Side-chain recognition between a minibinder and an AP2/ERF domain-containing protein

An arginine in a loop of the target faces a cluster of glutamates on the second helix of a 73-residue minibinder. The target is an AP2/ERF domain-containing protein from Justusliebigvirus, and the sequence shown may be a single domain of it. All structures and binding outcomes described here are computational estimates, and none has been measured.

Target sequence: MGAKRVDLVGKKCGCYTVLEEIERDKHGKRRFTCSCDCGNICTVTMETLRKNRSSYCSKCRPKTTQTGAYKSWEAMLGRCYNKNNTHFEYYGGRGIKVCDAWRNSFSAFFEDMGDRPKGLSLDRIDSEKDYSKENCRWATRSVQSYNTRKQKNNTSGKTGVVWSEKEKRWIARISYQGKDIRLGAFIDIEDAISARQEAEVLYFGKIKT

Starting binder: NEREKRKRKNAKLLDENYDEWVEEYPELEEKIEEAFLELWEGISDLPGDPEALKKEMEKAVEKVIKEAEEANQ

Co-folded model of the target and the binder:
């Protein structure tokens, strides 16, 4: 009786804590459900867990204070709680607050909202209510401003990559032989664009441009 | 209703100033866009003196320019 050396359940690898082993992928590779230090639950391959690379989920990949979501979160706290903030009188001074989870944790904010999509801003659905998961979205300034800035066919500027407000993710899709194929849902727009580009090569034989 | 009219007015002012600044600093377009998106989060429905809002936009762009100059050193 003893745990095998290949049993990773309960072990920490980078930011991941392994929760359980799940069915192998279609290539026979071992996969695991993991909890990230940021609270995200994700599926991770054995290869990812064994590499010397940083084992970070997409939400906590190299922490930079330059992420759009981090900047929005920091500015929101400033408007609501910093009396020296230029706009305090219109936010904190009016009694607008931030829900406790977000006030105390960027990770909680990021889990609820995802990263800020390109070209969108943090917006309260009801400007008389607090910042909370139920009252916030990523939105454009206006339809006219949005069209002027994007110029392209959709919010991403890439065919087949569209922001889903319901899922709070970028959806990559491709149409082939009359079928609409969903390629995935991604927190980072670049991952959705990459998935679309790979599909264009696979299905259309396109040379990357 | 009054907030929506104010949002539209402020959005037009911001867009006009954005276009002018990007024309002057085309190499900084992405950073200026990000700065204006962040600024918008705070000013969208505020009662707006156009000159005060333009000064906030100028400050945001000046910060972008300063940071870009420092990164090149």
């Amino acid at each position: 009786m003893g745990a095998k050396r290949v049993d990773l359940v309960g072990k920490k690898c980078g930011c991941y804590t392994v929760l359980e082993e799940i069915e192998r992928d279609k290539h026979g590779k071992r996969r695991f459900t993991c909890s990230c230090d940021c609270g995200n639950i994700c599926t991770v391959t054995m290869e990812t867990l064994r590499k010397n690379r940083s084992s970070y989920c997409s939400k906590c990949r190299p922490k930079t204070t330059q992420t759009g979501a981090y900047k929005s979160w920091e500015a929101m706290l400033g408007r609501c709680y910093n009396k020296n903030n230029t706009h305090f009188e219109y936010y904190g001074g009016r009694g607008i607050k931030v829900c406790d989870a977000w006030r105390n944790s960027f990770s909680a904010f990021f889990e609820d909202m995802g990263d800020r999509p390109k070209g969108l801003s943090l917006d309260r659905i009801d400007s008389e209510k607090d910042y909370s998961k139920e009252n916030c979205r990523w939105a454009t300034r206006s339809v006219q401003s949005y069209n002027t800035r994007k110029q392209k066919n959709n919010t991403s500027g890439k065919t087949g990559v569209v922001w889903s407000e319901k899922e709070k993710r970028w959806i990559a899709r491709i149409s082939y032989q009359g079928k609409d194929i969903r390629l995935g849902a991604f927190i980072d727009i670049e991952d959705a664009i990459s998935a679309r580009q790979e599909a264009e090569v696979l299905y259309f034989g396109k040379i990357k441009t | 209703n009054e907030r929506e009219k104010r949002k539209r007015k402020n959005a037009k002012l911001l867009d006009e100033n954005y276009d002018e600044w990007v024309e002057e600093y085309p190499e900084l377009e992405e950073k200026i866009e990000e700065a204006f998106l962040e600024l918008w989060e705070g000013i969208s429905d505020l009662p707006g003196d156009p000159e005060a809002l333009k000064k906030e936009m100028e400050k945001a762009v000046e910060k972008v320019i300063k940071e870009a100059e420092e990164a090149n050193q």

The arginine is target R116, and its partners in the starting model are binder E34, E38 and E41. The binder's first helix lies against target D123, R141, S145 and R149, while the loop after its second helix rests on target H87 and Y90. Each variant is made from the current lead, the best design up to that point, and is compared with it.

1. W to D at position 40, with E to D at position 41, is predicted to render the binder far less sticky toward the target. Both residues lie in the second helix. Binder W40 rests against target R141. Binder E41 fits against target S72, S121 and L122, forms a salt bridge with R116, and hydrogen-bonds to S72, Y91 and the L122 backbone. The variant cannot be placed reliably, so any explanation is an inference: aspartate lacks the broad ring that lets tryptophan lie against an arginine, and it is one methylene shorter than glutamate.

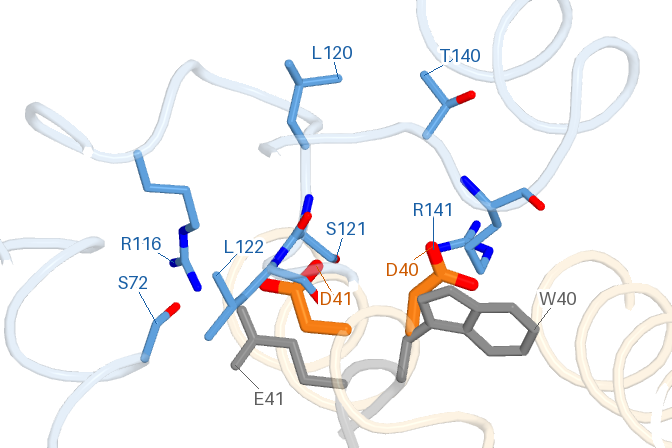
W to D at position 40 and E to D at position 41 are overlaid on the earlier pose near target S72, R116, L122 and R141, with old side chains gray, new ones orange and target residues blue. Each close-up shows one of several predicted models, with close polar atoms joined by dashes; the text counts only contacts that most of the models share.

2. The modeling suggests that E to H at position 38, with E to Y at position 56, greatly loosens binding. In the current lead, binder E38 pairs with target R116, and binder E56, in the third helix, hydrogen-bonds to target H87. No dependable pose emerges for the variant. A mostly neutral histidine would give up the charge pair, and tyrosine may be too bulky to reproduce the hydrogen bond, but the two effects cannot be separated.

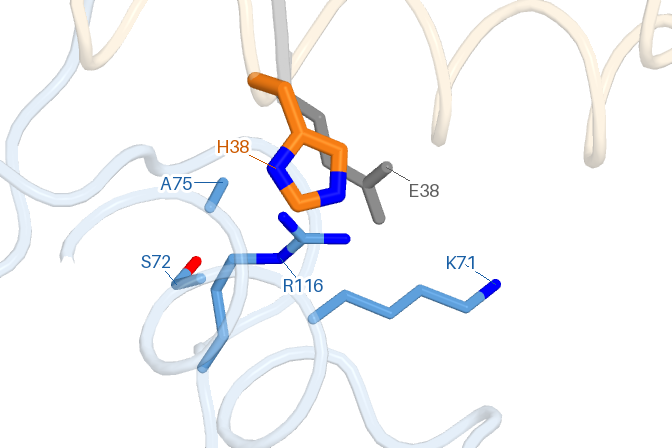
E to H at position 38 is overlaid on the earlier pose beside target K71, S72, A75 and R116.

3. Relative to the current lead, E to I at position 33, with E to K at position 41, gives a much poorer predicted binder. Binder E33 only grazes target G119 and R149, whereas E41 is closely engaged. The variant's placement is uncertain, but the charge reversal is the likelier cause, since it would set a positive lysine beside target R116.

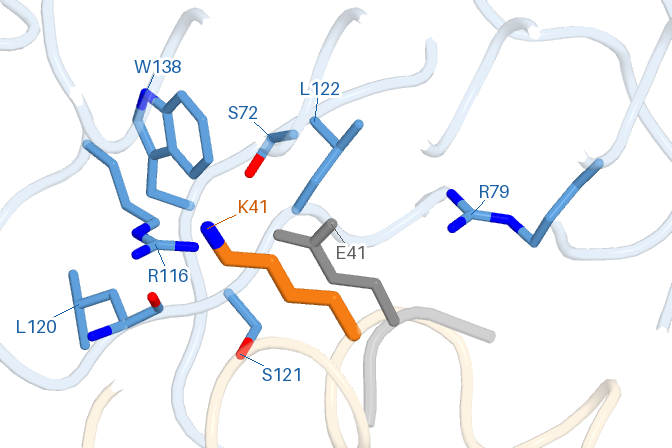
E to K at position 41 is overlaid on the earlier pose among target S72, R79, R116, L122 and W138.

4. E to D at position 34, with P to Q at position 47, leaves the computed stickiness about the same. Binder E34 forms salt bridges with target K71 and R116, and the shorter D34 keeps only the link to R116. In the binder's loop, P47 lies against target Y90, while Q47 finds no lasting partner. The pose shifts, which may help the interface absorb these losses. Neither substitution is carried forward.

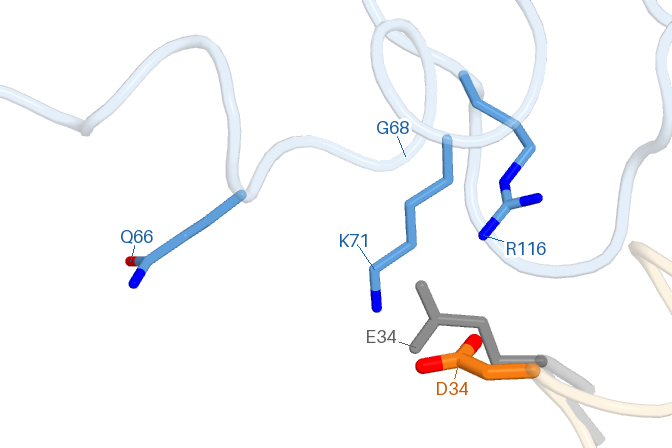
E to D at position 34 is shown with target Q66, G68, K71 and R116.

5. L to Y at position 37, with P to F at position 47, is modeled to loosen binding sharply. Binder L37, in the second helix, sits against target G119 and makes a backbone hydrogen bond to S121, and binder P47 touches target Y90. The variant has no well-defined pose. Glycine lets a neighboring helix approach closely, so there may be too little room for a tyrosine ring, although the phenylalanine could also contribute.

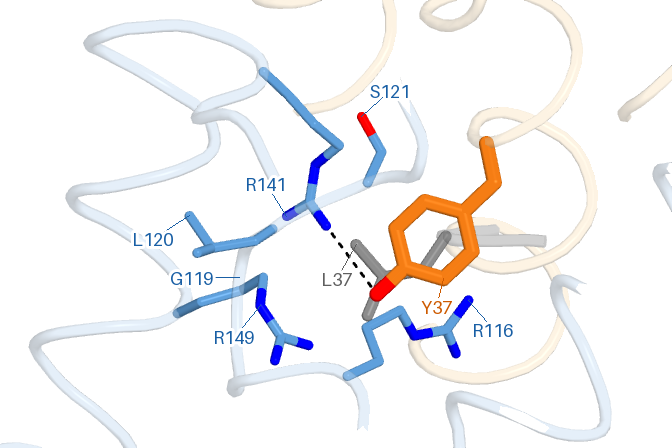
L to Y at position 37 is shown with target R116, G119, L120, S121 and R141.

6. W to Y at position 40, with E to D at position 41, is expected to make a far poorer binder than the current lead. The contacts of binder W40 with target R141, and of binder E41 around target S72 and L122, give way to an unresolved interface. Keeping a ring at position 40 thus fails to rescue the aspartate also present in variant 1. Glutamate's reach may be essential, though tyrosine may also be an inadequate replacement for tryptophan.

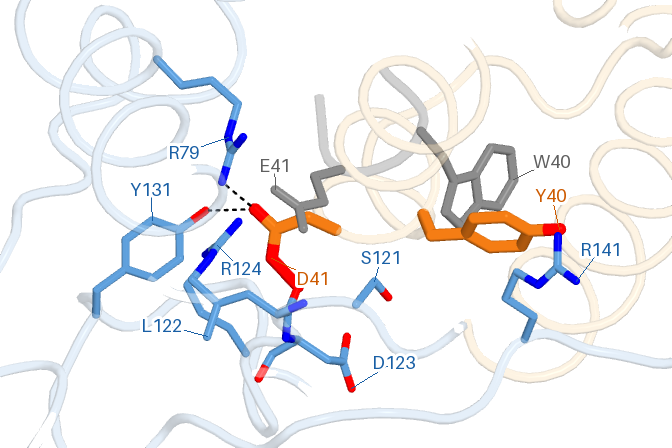
W to Y at position 40 and E to D at position 41 appear with target R79, S121, L122, D123 and R141.

7. Y to W at position 18, with E to S at position 56, renders the binder less sticky in the prediction. Binder Y18, in the first helix, leans on target R149, and binder E56 hydrogen-bonds to target H87. The new contacts cannot be assigned with confidence. Serine may be too short to reach the histidine, or the larger ring may sit awkwardly against the arginine.

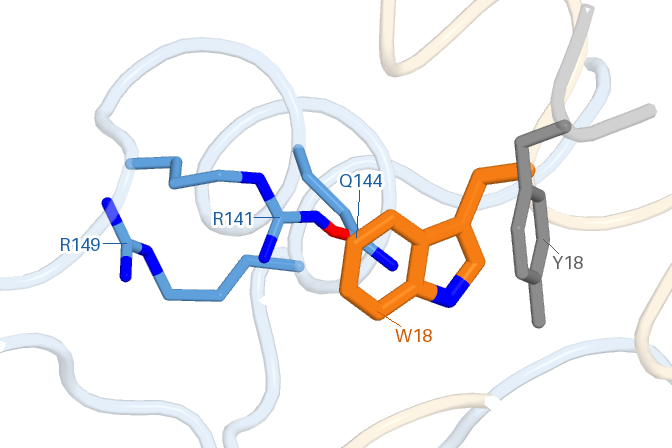
Y to W at position 18 is shown with target R141, Q144 and R149.

8. The modeling suggests that E to D at position 30, with E to K at position 38, loosens binding. Both original residues form salt bridges from the second helix, binder E30 with target K118 and binder E38 with target R116. The variant does not settle into a credible pose. Aspartate at least retains the charge, whereas lysine would face a like-charged arginine, making repulsion a plausible explanation.

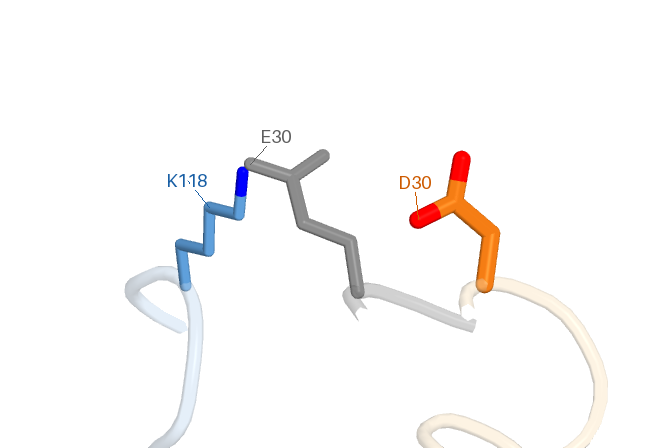
E to D at position 30 is shown with target K118.

9. Relative to the current lead, K to R at position 5, with L to V at position 37, gives a far better predicted binder. Position 5, in the first helix, has no steady contact with the target before or after. Where binder L37 rests on target G119, V37 nestles against R116, G119, L120 and S121 and keeps the backbone hydrogen bond to S121. Elsewhere, binder R3 gains a hydrogen bond to target S127, binder E38 presses against target R116, and binder E30 loses its salt bridge with target K118. The compact valine probably lets the helix seat more snugly on the target loop, although it is not tested alone. This variant becomes the current lead, carrying both substitutions forward.

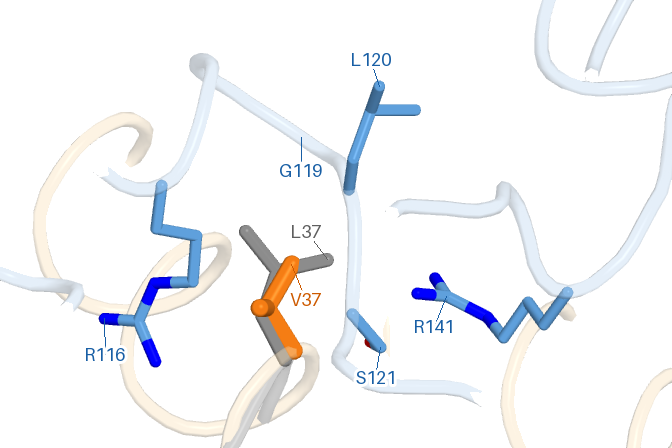
L to V at position 37 is shown with target R116, G119, L120, S121 and R141.

10. R to K at position 3, with E to D at position 34, is predicted to leave the binder about as sticky as before. Binder R3 hydrogen-bonds to target S127, while K3 pairs with target E128. At position 34, the salt bridge with target R116 fades to a glancing touch. New salt bridges join binder E30 and E33 to target K118, and binder D45 to target R124. These gains and losses may roughly cancel, and the current lead is retained.

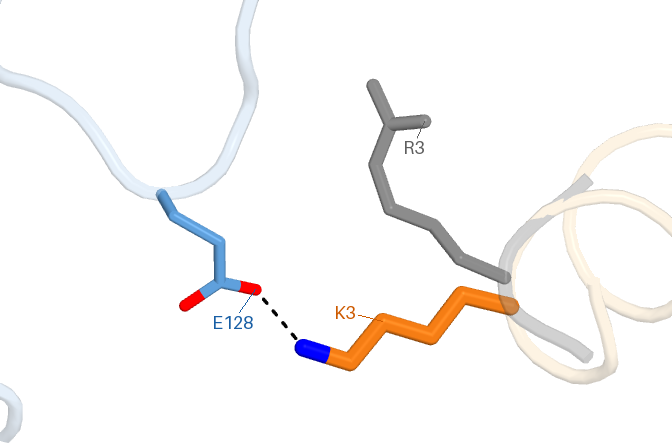
R to K at position 3 appears beside target E128, with the old binder laid onto the new pose.

11. R to L at position 3, with E to H at position 41, greatly loosens the modeled binding. Leucine's side chain cannot replace the hydrogen bond from binder R3 to target S127. Histidine lacks both the negative charge and the flexible shape with which binder E41 meets target S72, R116 and L122. With no trustworthy pose to inspect, either loss could contribute.

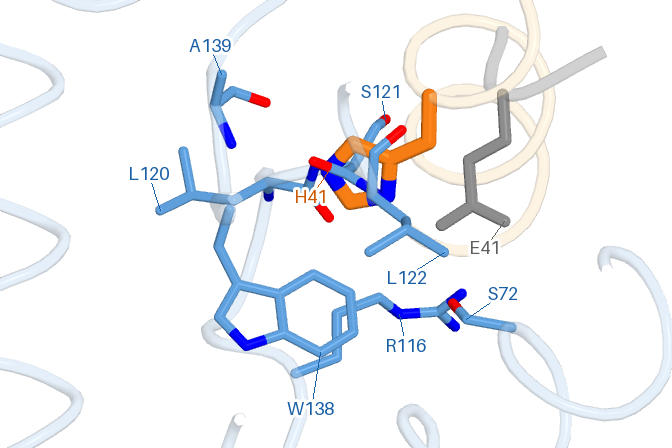
E to H at position 41 is overlaid on the earlier pose among target S72, R116, S121, L122 and W138.

12. R to K at position 3, with E to R at position 41, is computed to make a much poorer binder. The variant has no convincing placement in which to trace the former contacts with target S127, S72 or R116. Because lysine at position 3 is tolerated in variant 10, suspicion falls on binder R41, which would bring extra bulk and positive charge to a site bordered by target R116.

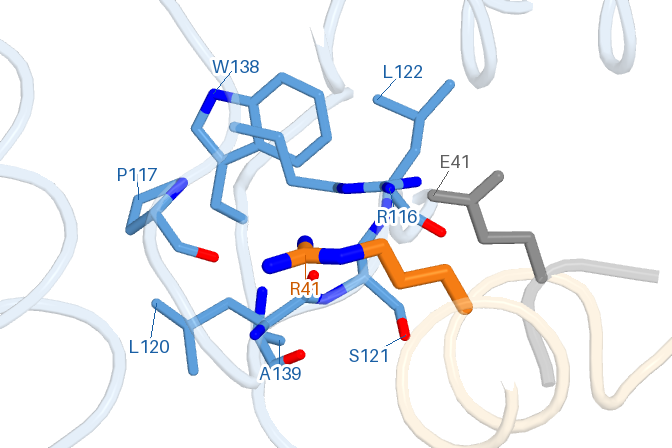
E to R at position 41 is overlaid on the earlier pose among target R116, L120, S121, L122 and W138.

13. A to K at position 11, with E to Q at position 38, is expected to render the binder far less sticky. Binder A11, in the first helix, touches target R141, and K11 lies against both R141 and S142. Binder Q38 stays against target K71 and hydrogen-bonds to its backbone, but trades the salt bridge with R116 for a hydrogen bond. The first helix also loses hydrogen bonds, from binder R3 to target S127 and from binder D15 to target S145. A long, positive side chain beside R141 may disturb that helix, though the glutamine could share the responsibility.

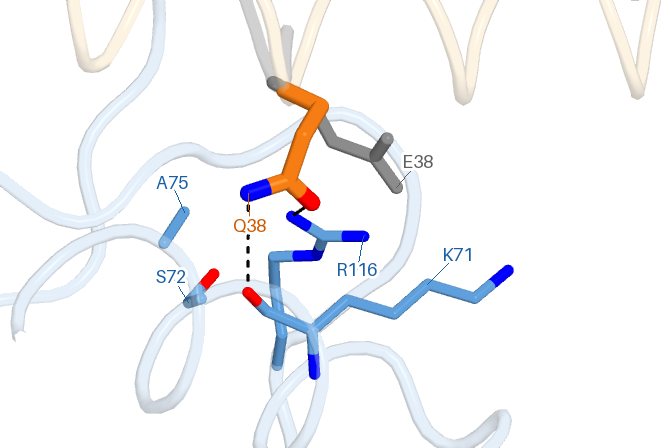
E to Q at position 38 is shown with target K71, S72, A75 and R116.

14. The modeling suggests that E to L at position 33, with V to K at position 37, severely loosens binding. Binder E33 merely brushes target K118 and G119, while V37 fits closely against target R116, G119, L120 and S121. The variant's position on the target is undetermined. Lysine is probably too long for the valine's space and unsuited to its positive surroundings, and removing the nearby glutamate may worsen the mismatch.

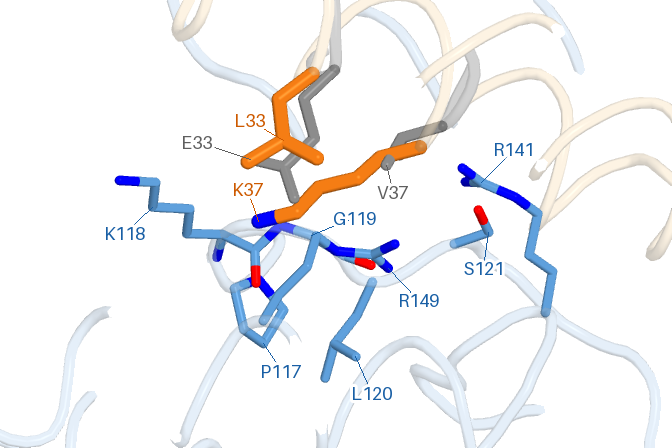
E to L at position 33 and V to K at position 37 are overlaid on the earlier pose near target K118, G119, S121 and R149.

15. Relative to the current lead, K to R at position 7, with E to D at position 30, gives a roughly equivalent predicted binder. Lysine and arginine at position 7, in the first helix, each form a salt bridge with target D123. Binder D30 pairs with target K118, which E30 scarcely reaches. That pairing appears to count for little, consistent with its loss in variant 9. The current lead stays unchanged.

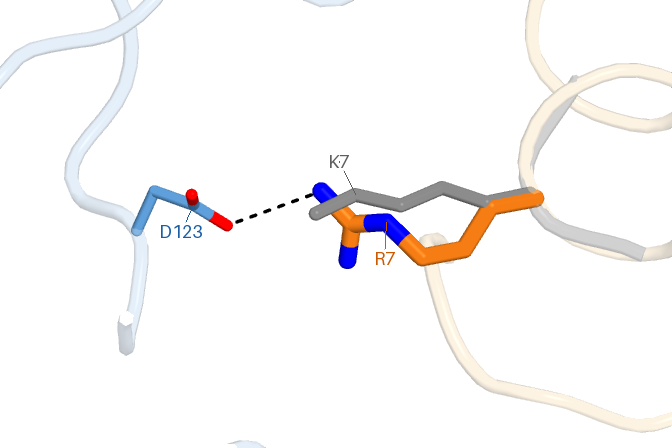
K to R at position 7 appears beside target D123, with the old binder laid onto the new pose.

16. K to R at position 7, with E to L at position 38, is predicted to render the binder stickier toward the target. Binder R7 preserves the salt bridge with target D123, and binder R3 gains hydrogen bonds to the backbone of target R124 and I125. Binder L38 gives up the glutamate's contacts with target R116 but still lies against K71, whose hydrocarbon stem can suit a nonpolar partner. R7 brings no evident gain in variant 15, which points toward the leucine or the combination. The salt bridge at position 38 is evidently dispensable, so its loss alone is unlikely to explain variants 2, 8 and 13. Both substitutions pass into the new current lead.

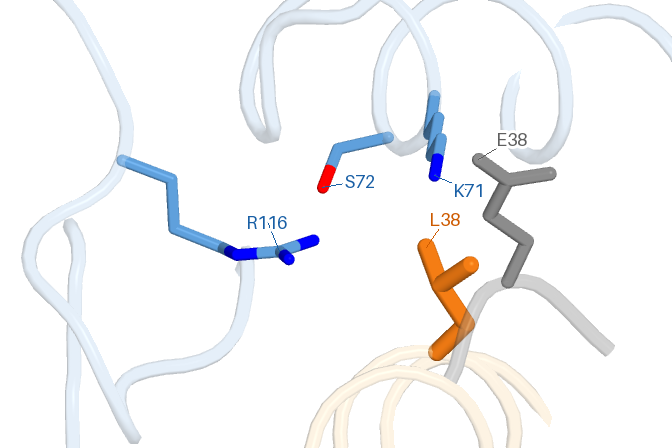
E to L at position 38 is shown with target K71, S72 and R116.

17. F to L at position 36, with V to W at position 37, greatly loosens binding in the modeled complex. Binder F36 makes only faint contact with target R141, and L36 has no stable partner. Binder W37 retains the contact with target G119 and the backbone hydrogen bond to S121, but leans on R141 in place of R116 and S121. The pose shifts, bringing binder I43 against target H87. The large ring probably pushes the helix out of its close fit, although position 36 may play a part. Neither substitution is kept.

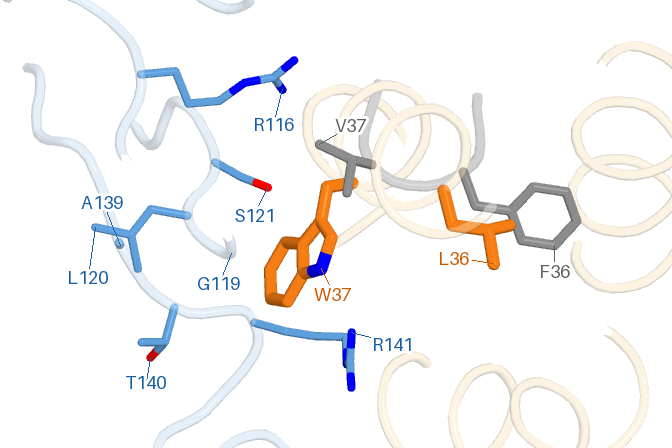
F to L at position 36 and V to W at position 37 appear with target R116, G119, S121 and R141.

The best design overall is variant 16, which is predicted to bind far better than the starting design. It carries K to R at positions 5 and 7, L to V at position 37, and E to L at position 38.

Final binder: NERERRRRKNAKLLDENYDEWVEEYPELEEKIEEAFVLLWEGISDLPGDPEALKKEMEKAVEKVIKEAEEANQ

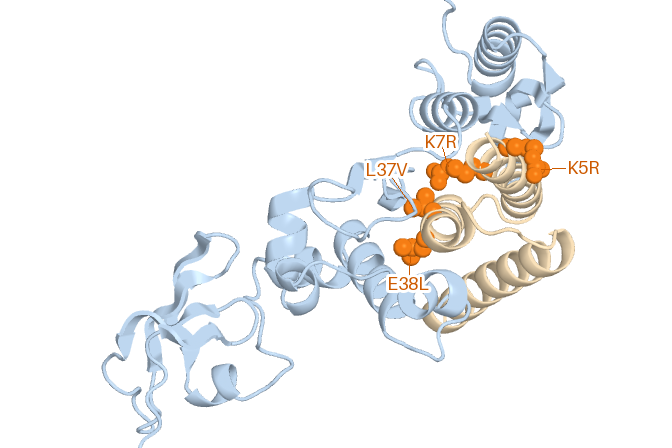
The final complex is shown with the target pale blue, the binder pale orange and the side chains that differ from the start as orange spheres.

The predictions favor a binder whose second helix fits closely along the target from R116 to L122. At binder position 37 they favor compact, nonpolar valine, and variants with tyrosine, tryptophan or lysine there fare far worse. At position 41 they favor glutamate, which reaches target S72 and the L122 backbone; every variant with aspartate, histidine, lysine or arginine there falls far behind. Position 38 accepts leucine against target K71, whereas histidine, lysine and glutamine occur only in poorer variants. Because the substitutions come in pairs, each of these preferences is an inference.

Around that core, the favored design keeps binder W40 and L14 against target R141, binder Y18 against target R149, and acidic binder D15 beside target R141 and S145. A basic residue at position 7 pairs with target D123. Binder L46 and P47 cover target Y90, and binder E56 hydrogen-bonds to target H87. Positions 3, 7, 30 and 34 tolerate the charge-preserving exchanges of variants 10 and 15, and extra salt bridges to target K118 bring no clear benefit. The predictions argue against bulk at position 37, a shortened acid at position 41, and new positive charge facing target R116 or R141.